Side-chain replacements in a nanobody designed against ribosomal protein bS6

The target was bS6, a protein of the small ribosomal subunit, from Desulfurella. The site combined a helical face, bearing both acidic and hydrophobic side chains, with a neighbouring strand rich in lysine.

Target sequence: MHYDFLYIVQPNVTDEEFDTMLLDVVSRIESNGGKVLKKAIWGKKQLAYPIKKYRQGIYVNLFYEAPPTVPKQIESFLALKDDILRQMTVKTLKKDIARLTLVAQKTENTETQSETN

Starting nanobody: QVQLVESGGGLVQTGDSLRLSCAASGRTASRYDMGWFRQAPGKERELVAAITSRRGRPYYADFAKGRFTISRDNAKNMLYLRMSSLKPEDTAVYYCAAAIVIFEDFTEDDFDYWGQGTQVTVSS

Backbone model:
Amino acid sequence: MHYDFLYIVQPNVTDEEFDTMLLDVVSRIESNGGKVLKKAIWGKKQLAYPIKKYRQGIYVNLFYEAPPTVPKQIESFLALKDDILRQMTVKTLKKDIARLTLVAQKTENTETQSETN
Amino acid sequence: QVQLVESGGGLVQTGDSLRLSCAASGRTASRYDMGWFRQAPGKERELVAAITSRRGRPYYADFAKGRFTISRDNAKNMLYLRMSSLKPEDTAVYYCAAAIVIFEDFTEDDFDYWGQGTQVTVSS
Repeated sequence: MHYDFLYIVQPNVTDEEFDTMLLDVVSRIESNGGKVLKKAIWGKKQLAYPIKKYRQGIYVNLFYEAPPTVPKQIESFLALKDDILRQMTVKTLKKDIARLTLVAQKTENTETQSETN
Repeated sequence: QVQLVESGGGLVQTGDSLRLSCAASGRTASRYDMGWFRQAPGKERELVAAITSRRGRPYYADFAKGRFTISRDNAKNMLYLRMSSLKPEDTAVYYCAAAIVIFEDFTEDDFDYWGQGTQVTVSS
């Protein structure tokens, strides 16, 4: 199954912390039988409302294929991390991955993503 | 954020060779996947070559195969592009780019960090 996964990192993490977190997420997807197909890093964006007292966050999208047990495993891993402000997974189709990336870039908000939860 | 600084560009003649260099900042720069892009006036930026951890050998765009060689020196945090048999159509600004991780495609949006570019001009 294909997944569009979004997570938002607090804006003041170091480059090394940010990079390590991304690599850890990718590694966990792959070690649980998944395959990451695409990433998009949208950069620092204004939040619609403050989360954990932050007004901005760094948006990261990962598009991956995995068994249906994997999304919850990834979300549980990130739920323990104070640097994660928000996360959301949406099931998608492989053919739609590039189109979904373009839509997310153009809208610059999480409303479409959060409405599926 | 990683900083990338290109050098080695300039004005050369058709048939010449040139080596571009890219200095990457930080002790972890060797962990990044890296590549060279170019942008000619009035054209979109295009991939020239890439080195990634997931691919066993460098990738080259068709126009670069046989003429250009990408390499890296992890001890010095340097990426190189050796260009030979240069043609006027190789005239462009050349950019060094880095990514935390690249999977299968090498499009511009897969790269997370970019240098300022170095001009290469090839006269006839």

Every structure and effect described here came from computational prediction, not measurement. Residues are numbered sequentially along each chain, not by an antibody scheme. Each variant was made from the best design up to that point, called the parent.

The I100A variant was predicted to perform far worse than the parent. In CDR3, Ile100 had rested against Phe18, Asp19, Leu22 and Leu23 of the target helix. With alanine, the nanobody could not be placed reliably, probably because a methyl group covered too little of this largely hydrophobic patch.

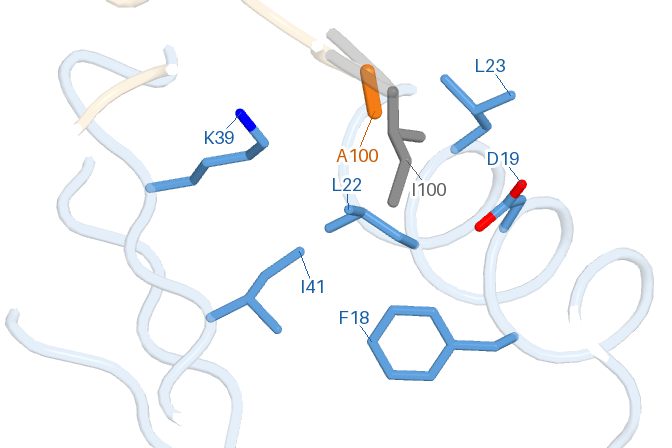
I100A laid onto the parent's pose, with the old side chain gray, the new one orange and target residues, including Phe18, Leu22 and Leu23, blue. Each close-up shows one of several predicted models, with close polar atoms joined by dashes; only those that persist from model to model count as bonds in the text.

The V101L variant was modelled as a far weaker binder than the parent. Val101, in CDR3, had touched target Leu23 and Lys39 and made a backbone hydrogen bond to the lysine. Leucine gave no dependable binding mode. It is also hydrophobic, so its extra length or different branching was the likely difficulty.

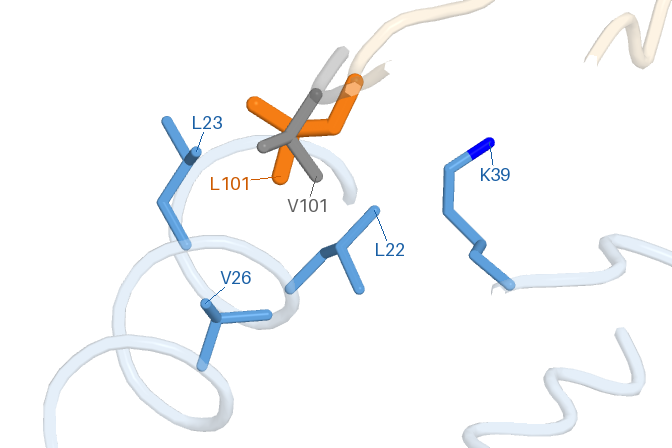
V101L beside target Leu22, Leu23, Val26 and Lys39.

Carrying Y32A, the binder formed a far weaker predicted interaction than the parent. Tyr32 of CDR1 had both leaned on target Asp19 and hydrogen-bonded to it. Alanine lacks the ring and the hydroxyl, and either loss could explain why no convincing complex emerged.

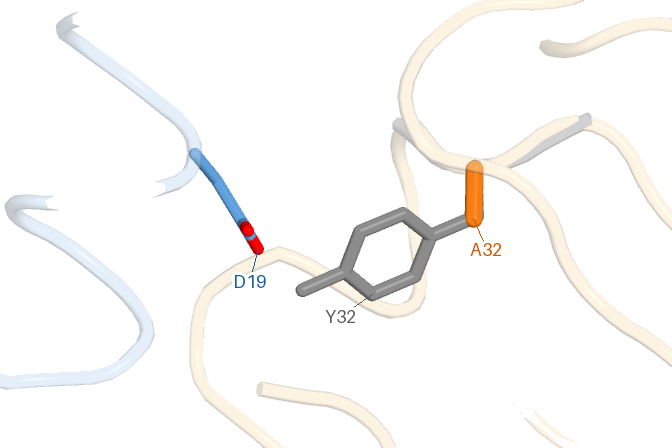
Y32A laid onto the parent's pose, with target Asp19.

A99V was a large computed regression. Ala99 in CDR3 had only grazed target Lys39, yet valine left the binder's placement uncertain. So slight a contact did not explain the result, although there may have been no room for a branched side chain.

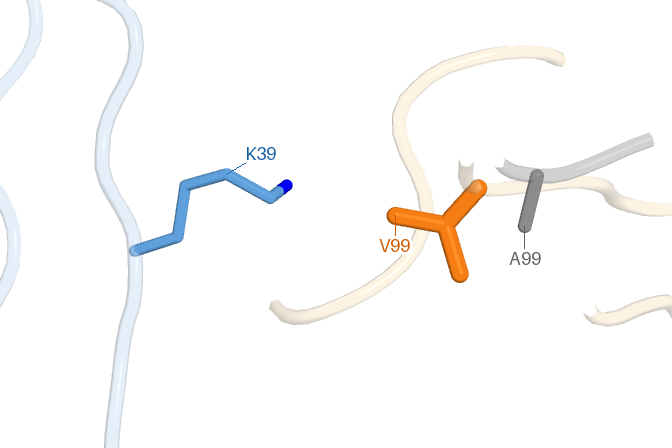
A99V beside target Lys39.

The variant combining R54K and D112W performed worse than the parent in prediction. Arg54 in CDR2 had formed a salt bridge with target Glu30, and Asp112 in CDR3 another with target Lys39. The nanobody now sat differently, with Lys54 lacking a steady partner and Trp112 lying against target Asp4, Leu6, Met88 and Val90. The new contacts apparently did not repay the lost ones, but the cost could not be assigned to either replacement alone.

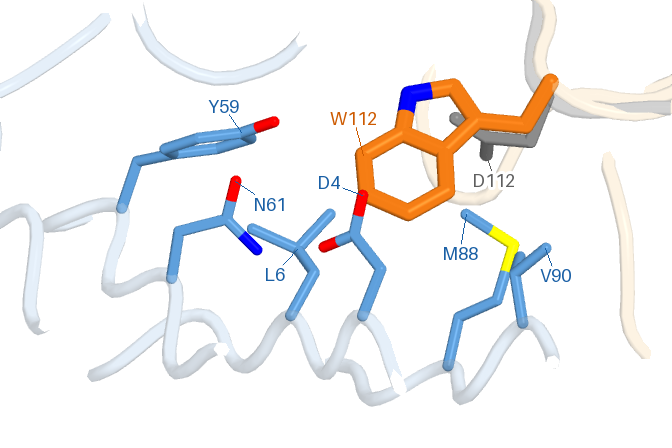
D112W with the parent laid onto the new pose, near target Asp4, Leu6, Met88 and Val90.

Built from the same parent, the D110F variant was predicted to be much the weaker binder. Asp110 in CDR3 had paired with the charge of target Lys38 and made a backbone hydrogen bond to target Lys39. Phenylalanine yielded no trustworthy arrangement, perhaps because a bulky, uncharged ring suited these lysines poorly.

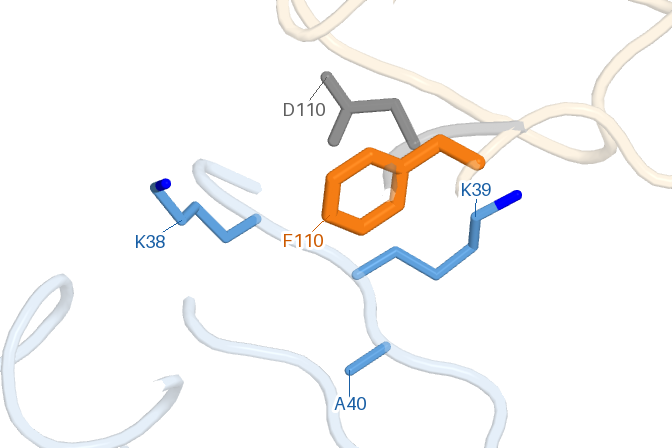
D110F beside target Lys38, Lys39 and Ala40.

With D33S, the modelled interaction was weaker than the parent's. Asp33 in CDR1 had made no consistent contact with the target, yet the serine variant could not be positioned with confidence. The contacts offered no explanation, though an effect on loop shape was possible.

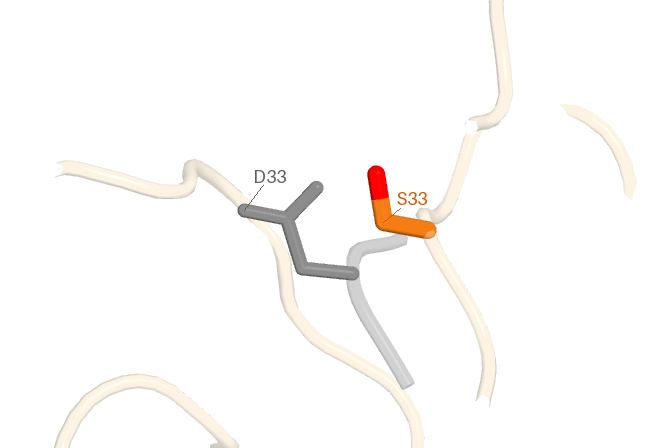
D33S, with no target residue close enough to be drawn.

T28E was a predicted improvement and became the new parent. Thr28 in CDR1 had lacked a steady partner, whereas glutamate hydrogen-bonded to target Thr20 and lay against Leu23. The pose shifted, so that binder Arg31 touched target Leu23 and bonded to its backbone, and binder Gln1 gained a backbone hydrogen bond to target Asp19. In exchange, binder Arg54, Ile100 and Val101 lost their respective contacts with target Glu30, Asp19 and Leu23. Closer engagement of the helix by CDR1 seemed to outweigh those losses.

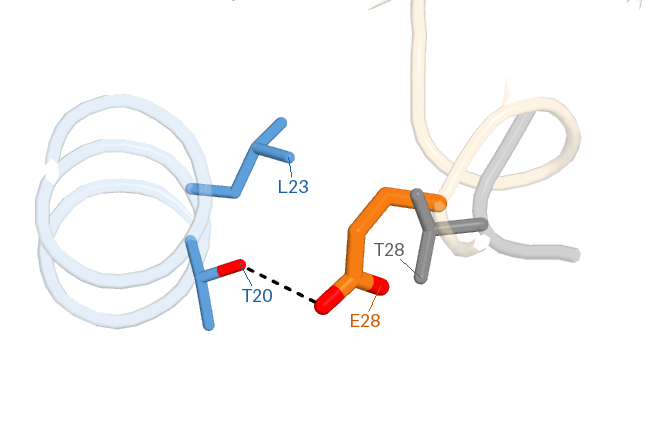
T28E with the earlier binder laid onto the new pose, beside target Thr20 and Leu23.

The variant with E28N and R54F was computed to perform better than the parent, and both replacements were carried forward. Asn28 kept the hydrogen bond to target Thr20 and the contact with Leu23, while shedding a negative charge that may have been unwelcome beside an acidic helix. Phe54 settled against target Glu30 and Ser31, which Arg54 had only brushed. This comparison alone could not divide the credit.

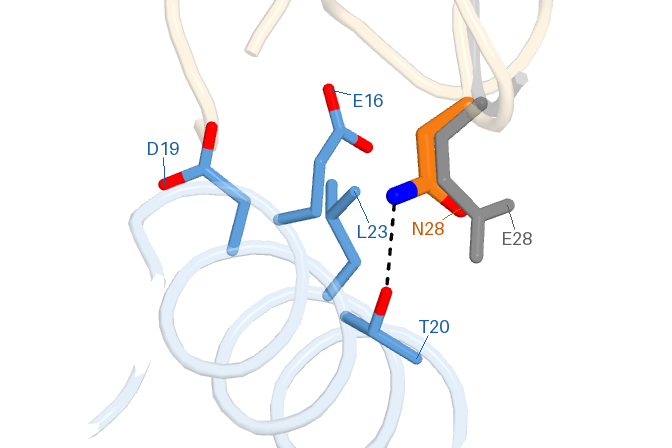
E28N beside target Glu16, Asp19, Thr20 and Leu23.

The F54R variant was predicted to bind about as strongly as its parent, so Phe54 stayed. The restored arginine touched target Ser31 but not Glu30, and binder Arg31 lost its bond to the backbone of target Leu23. Since undoing this replacement mattered so little, Asn28 had probably supplied most of the preceding gain.

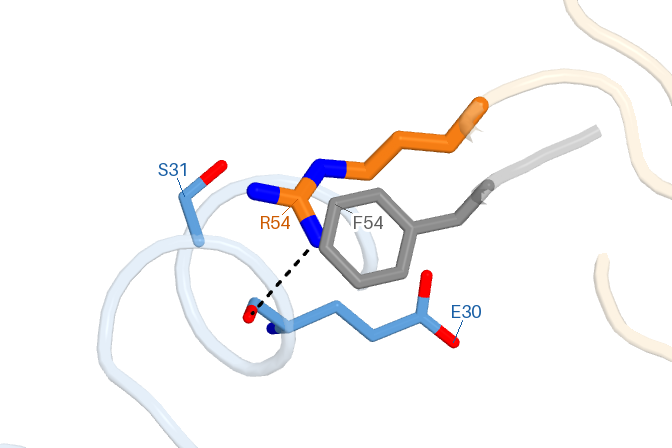
F54R beside target Glu30 and Ser31.

Carrying D112E, the binder formed a stronger predicted interaction and became the parent. Glu112 preserved the salt bridge with target Lys39. Binder Val101 and Asp110 recovered backbone hydrogen bonds to that lysine, and Ile100 again touched target Asp19, although Phe54 lost contact with target Ser31. The extra methylene plausibly let the charges pair while CDR3 sat more comfortably along the strand.

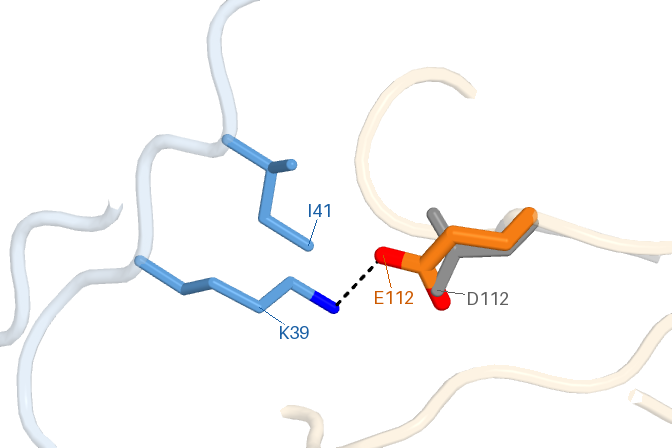
D112E beside target Lys39 and Ile41.

E112K was a computed regression from that parent. Lys112 formed a salt bridge with target Asp19 in place of the one with Lys39. Binder Asp110 took over target Lys39, and binder Arg27 paired with target Glu16. However, binder Gln1 lost its backbone hydrogen bonds to target Glu16 and Asp19, and Asn28 lost its bond to Glu16. The new charge pairs apparently did not compensate for the disrupted network.

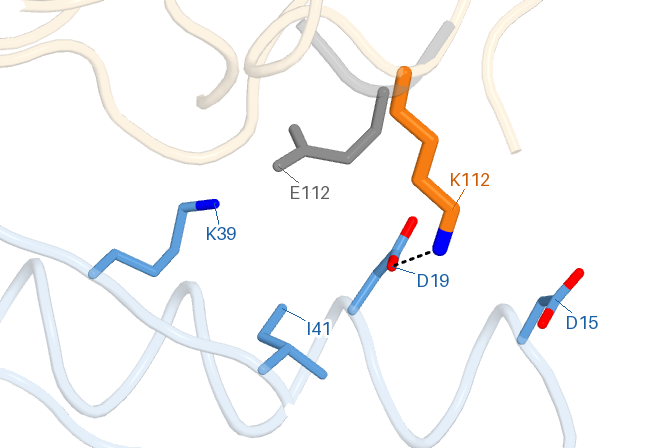
E112K beside target Asp15, Asp19, Lys39 and Ile41.

The variant combining R27K and F54L performed far worse than the parent in prediction. Arg27 in CDR1 had rested on target Glu16, and Phe54 on target Glu30. Although charge and hydrophobic character were conserved, no reliable complex resulted. The earlier tolerance of arginine at position 54 cast some suspicion on R27K, but neither replacement was tested alone.

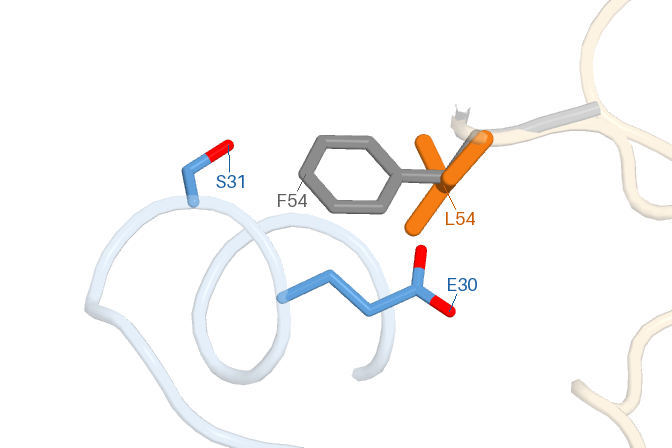
F54L laid onto the parent's pose, with target Glu30 and Ser31.

The R31F variant was modelled as by far the weaker binder. Arg31 in CDR1 had lain along target Leu23, hydrogen-bonded to its backbone and to Ser27, and formed a salt bridge with Asp24. Phenylalanine can supply none of those polar interactions, which probably explained why the nanobody found no well-defined position.

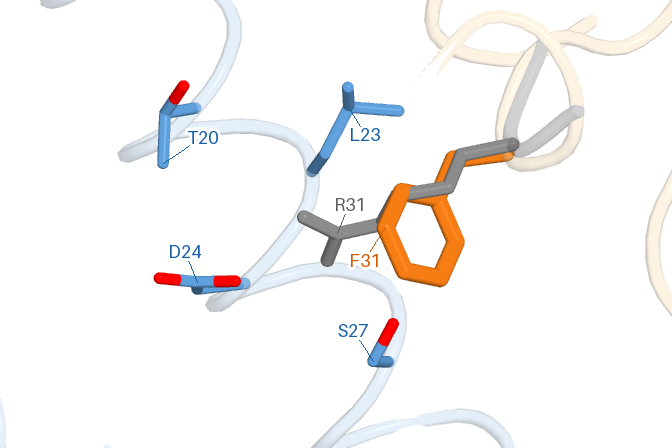
R31F laid onto the parent's pose, with target Thr20, Leu23, Asp24 and Ser27.

With V101G, the predicted interaction was weaker than the parent's. Val101 had nestled against target Val26, Val36 and Lys39, with a backbone hydrogen bond to the lysine. Glycine scarcely reached Lys39, and a new contact between binder Glu112 and target Ile41 did not offset the loss. Removing the side chain probably left a hydrophobic gap and loosened the loop.

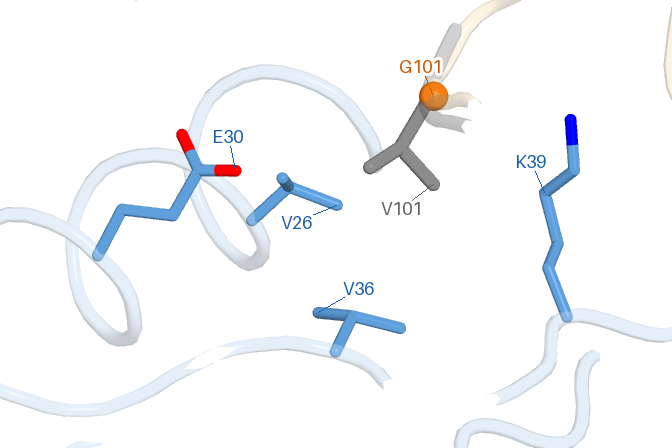
V101G beside target Val26, Glu30, Val36 and Lys39.

The best design overall carried T28N, R54F and D112E relative to the start. It was predicted to bind far better than the starting nanobody, and its interface was modelled with confidence.

Final nanobody: QVQLVESGGGLVQTGDSLRLSCAASGRNASRYDMGWFRQAPGKERELVAAITSFRGRPYYADFAKGRFTISRDNAKNMLYLRMSSLKPEDTAVYYCAAAIVIFEDFTEDDFEYWGQGTQVTVSS

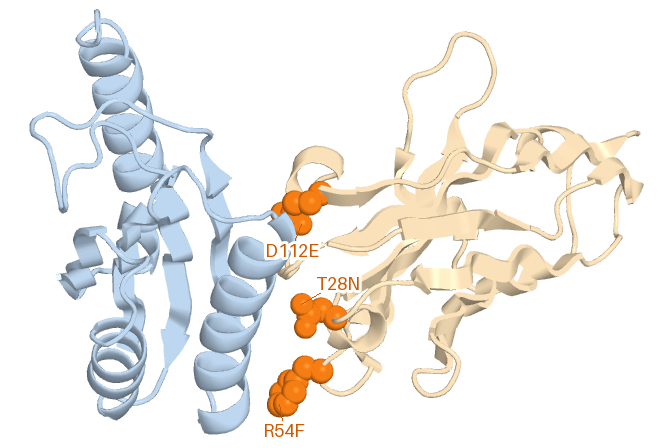
The whole final complex, with the target pale blue, the binder pale orange and the side chains that differ from the start as orange spheres.

Taken together, the predictions favored a binder that met the helix with polar CDR1 side chains. Arg31 engaged target Leu23, Asp24 and Ser27, while Tyr32 bonded to target Asp19, as did Tyr113 from CDR3. Position 28 did best with a neutral hydrogen-bonding residue, asparagine, reaching target Glu16 and Thr20.

Between helix and strand, they favored closely fitted hydrophobic residues in CDR3: isoleucine at 100 against target Leu22 and Leu23, and valine at 101, where both leucine and glycine fared worse. Binder Phe103 covered the strand from Val36 to Lys39, though it was never varied. Target Lys39 was best served by backbone hydrogen bonds from binder Val101 and Asp110 and by an acid at 112, preferably glutamate. Position 54 accepted phenylalanine or arginine about equally.

The predictions argued against trimming binder Tyr32 or Ile100 to alanine, putting phenylalanine at 31 or 110, reversing the charge at 112, or combining R27K with F54L. They also favored keeping Ala99 and Asp33, whose replacement was costly even though they had little or no contact with the target.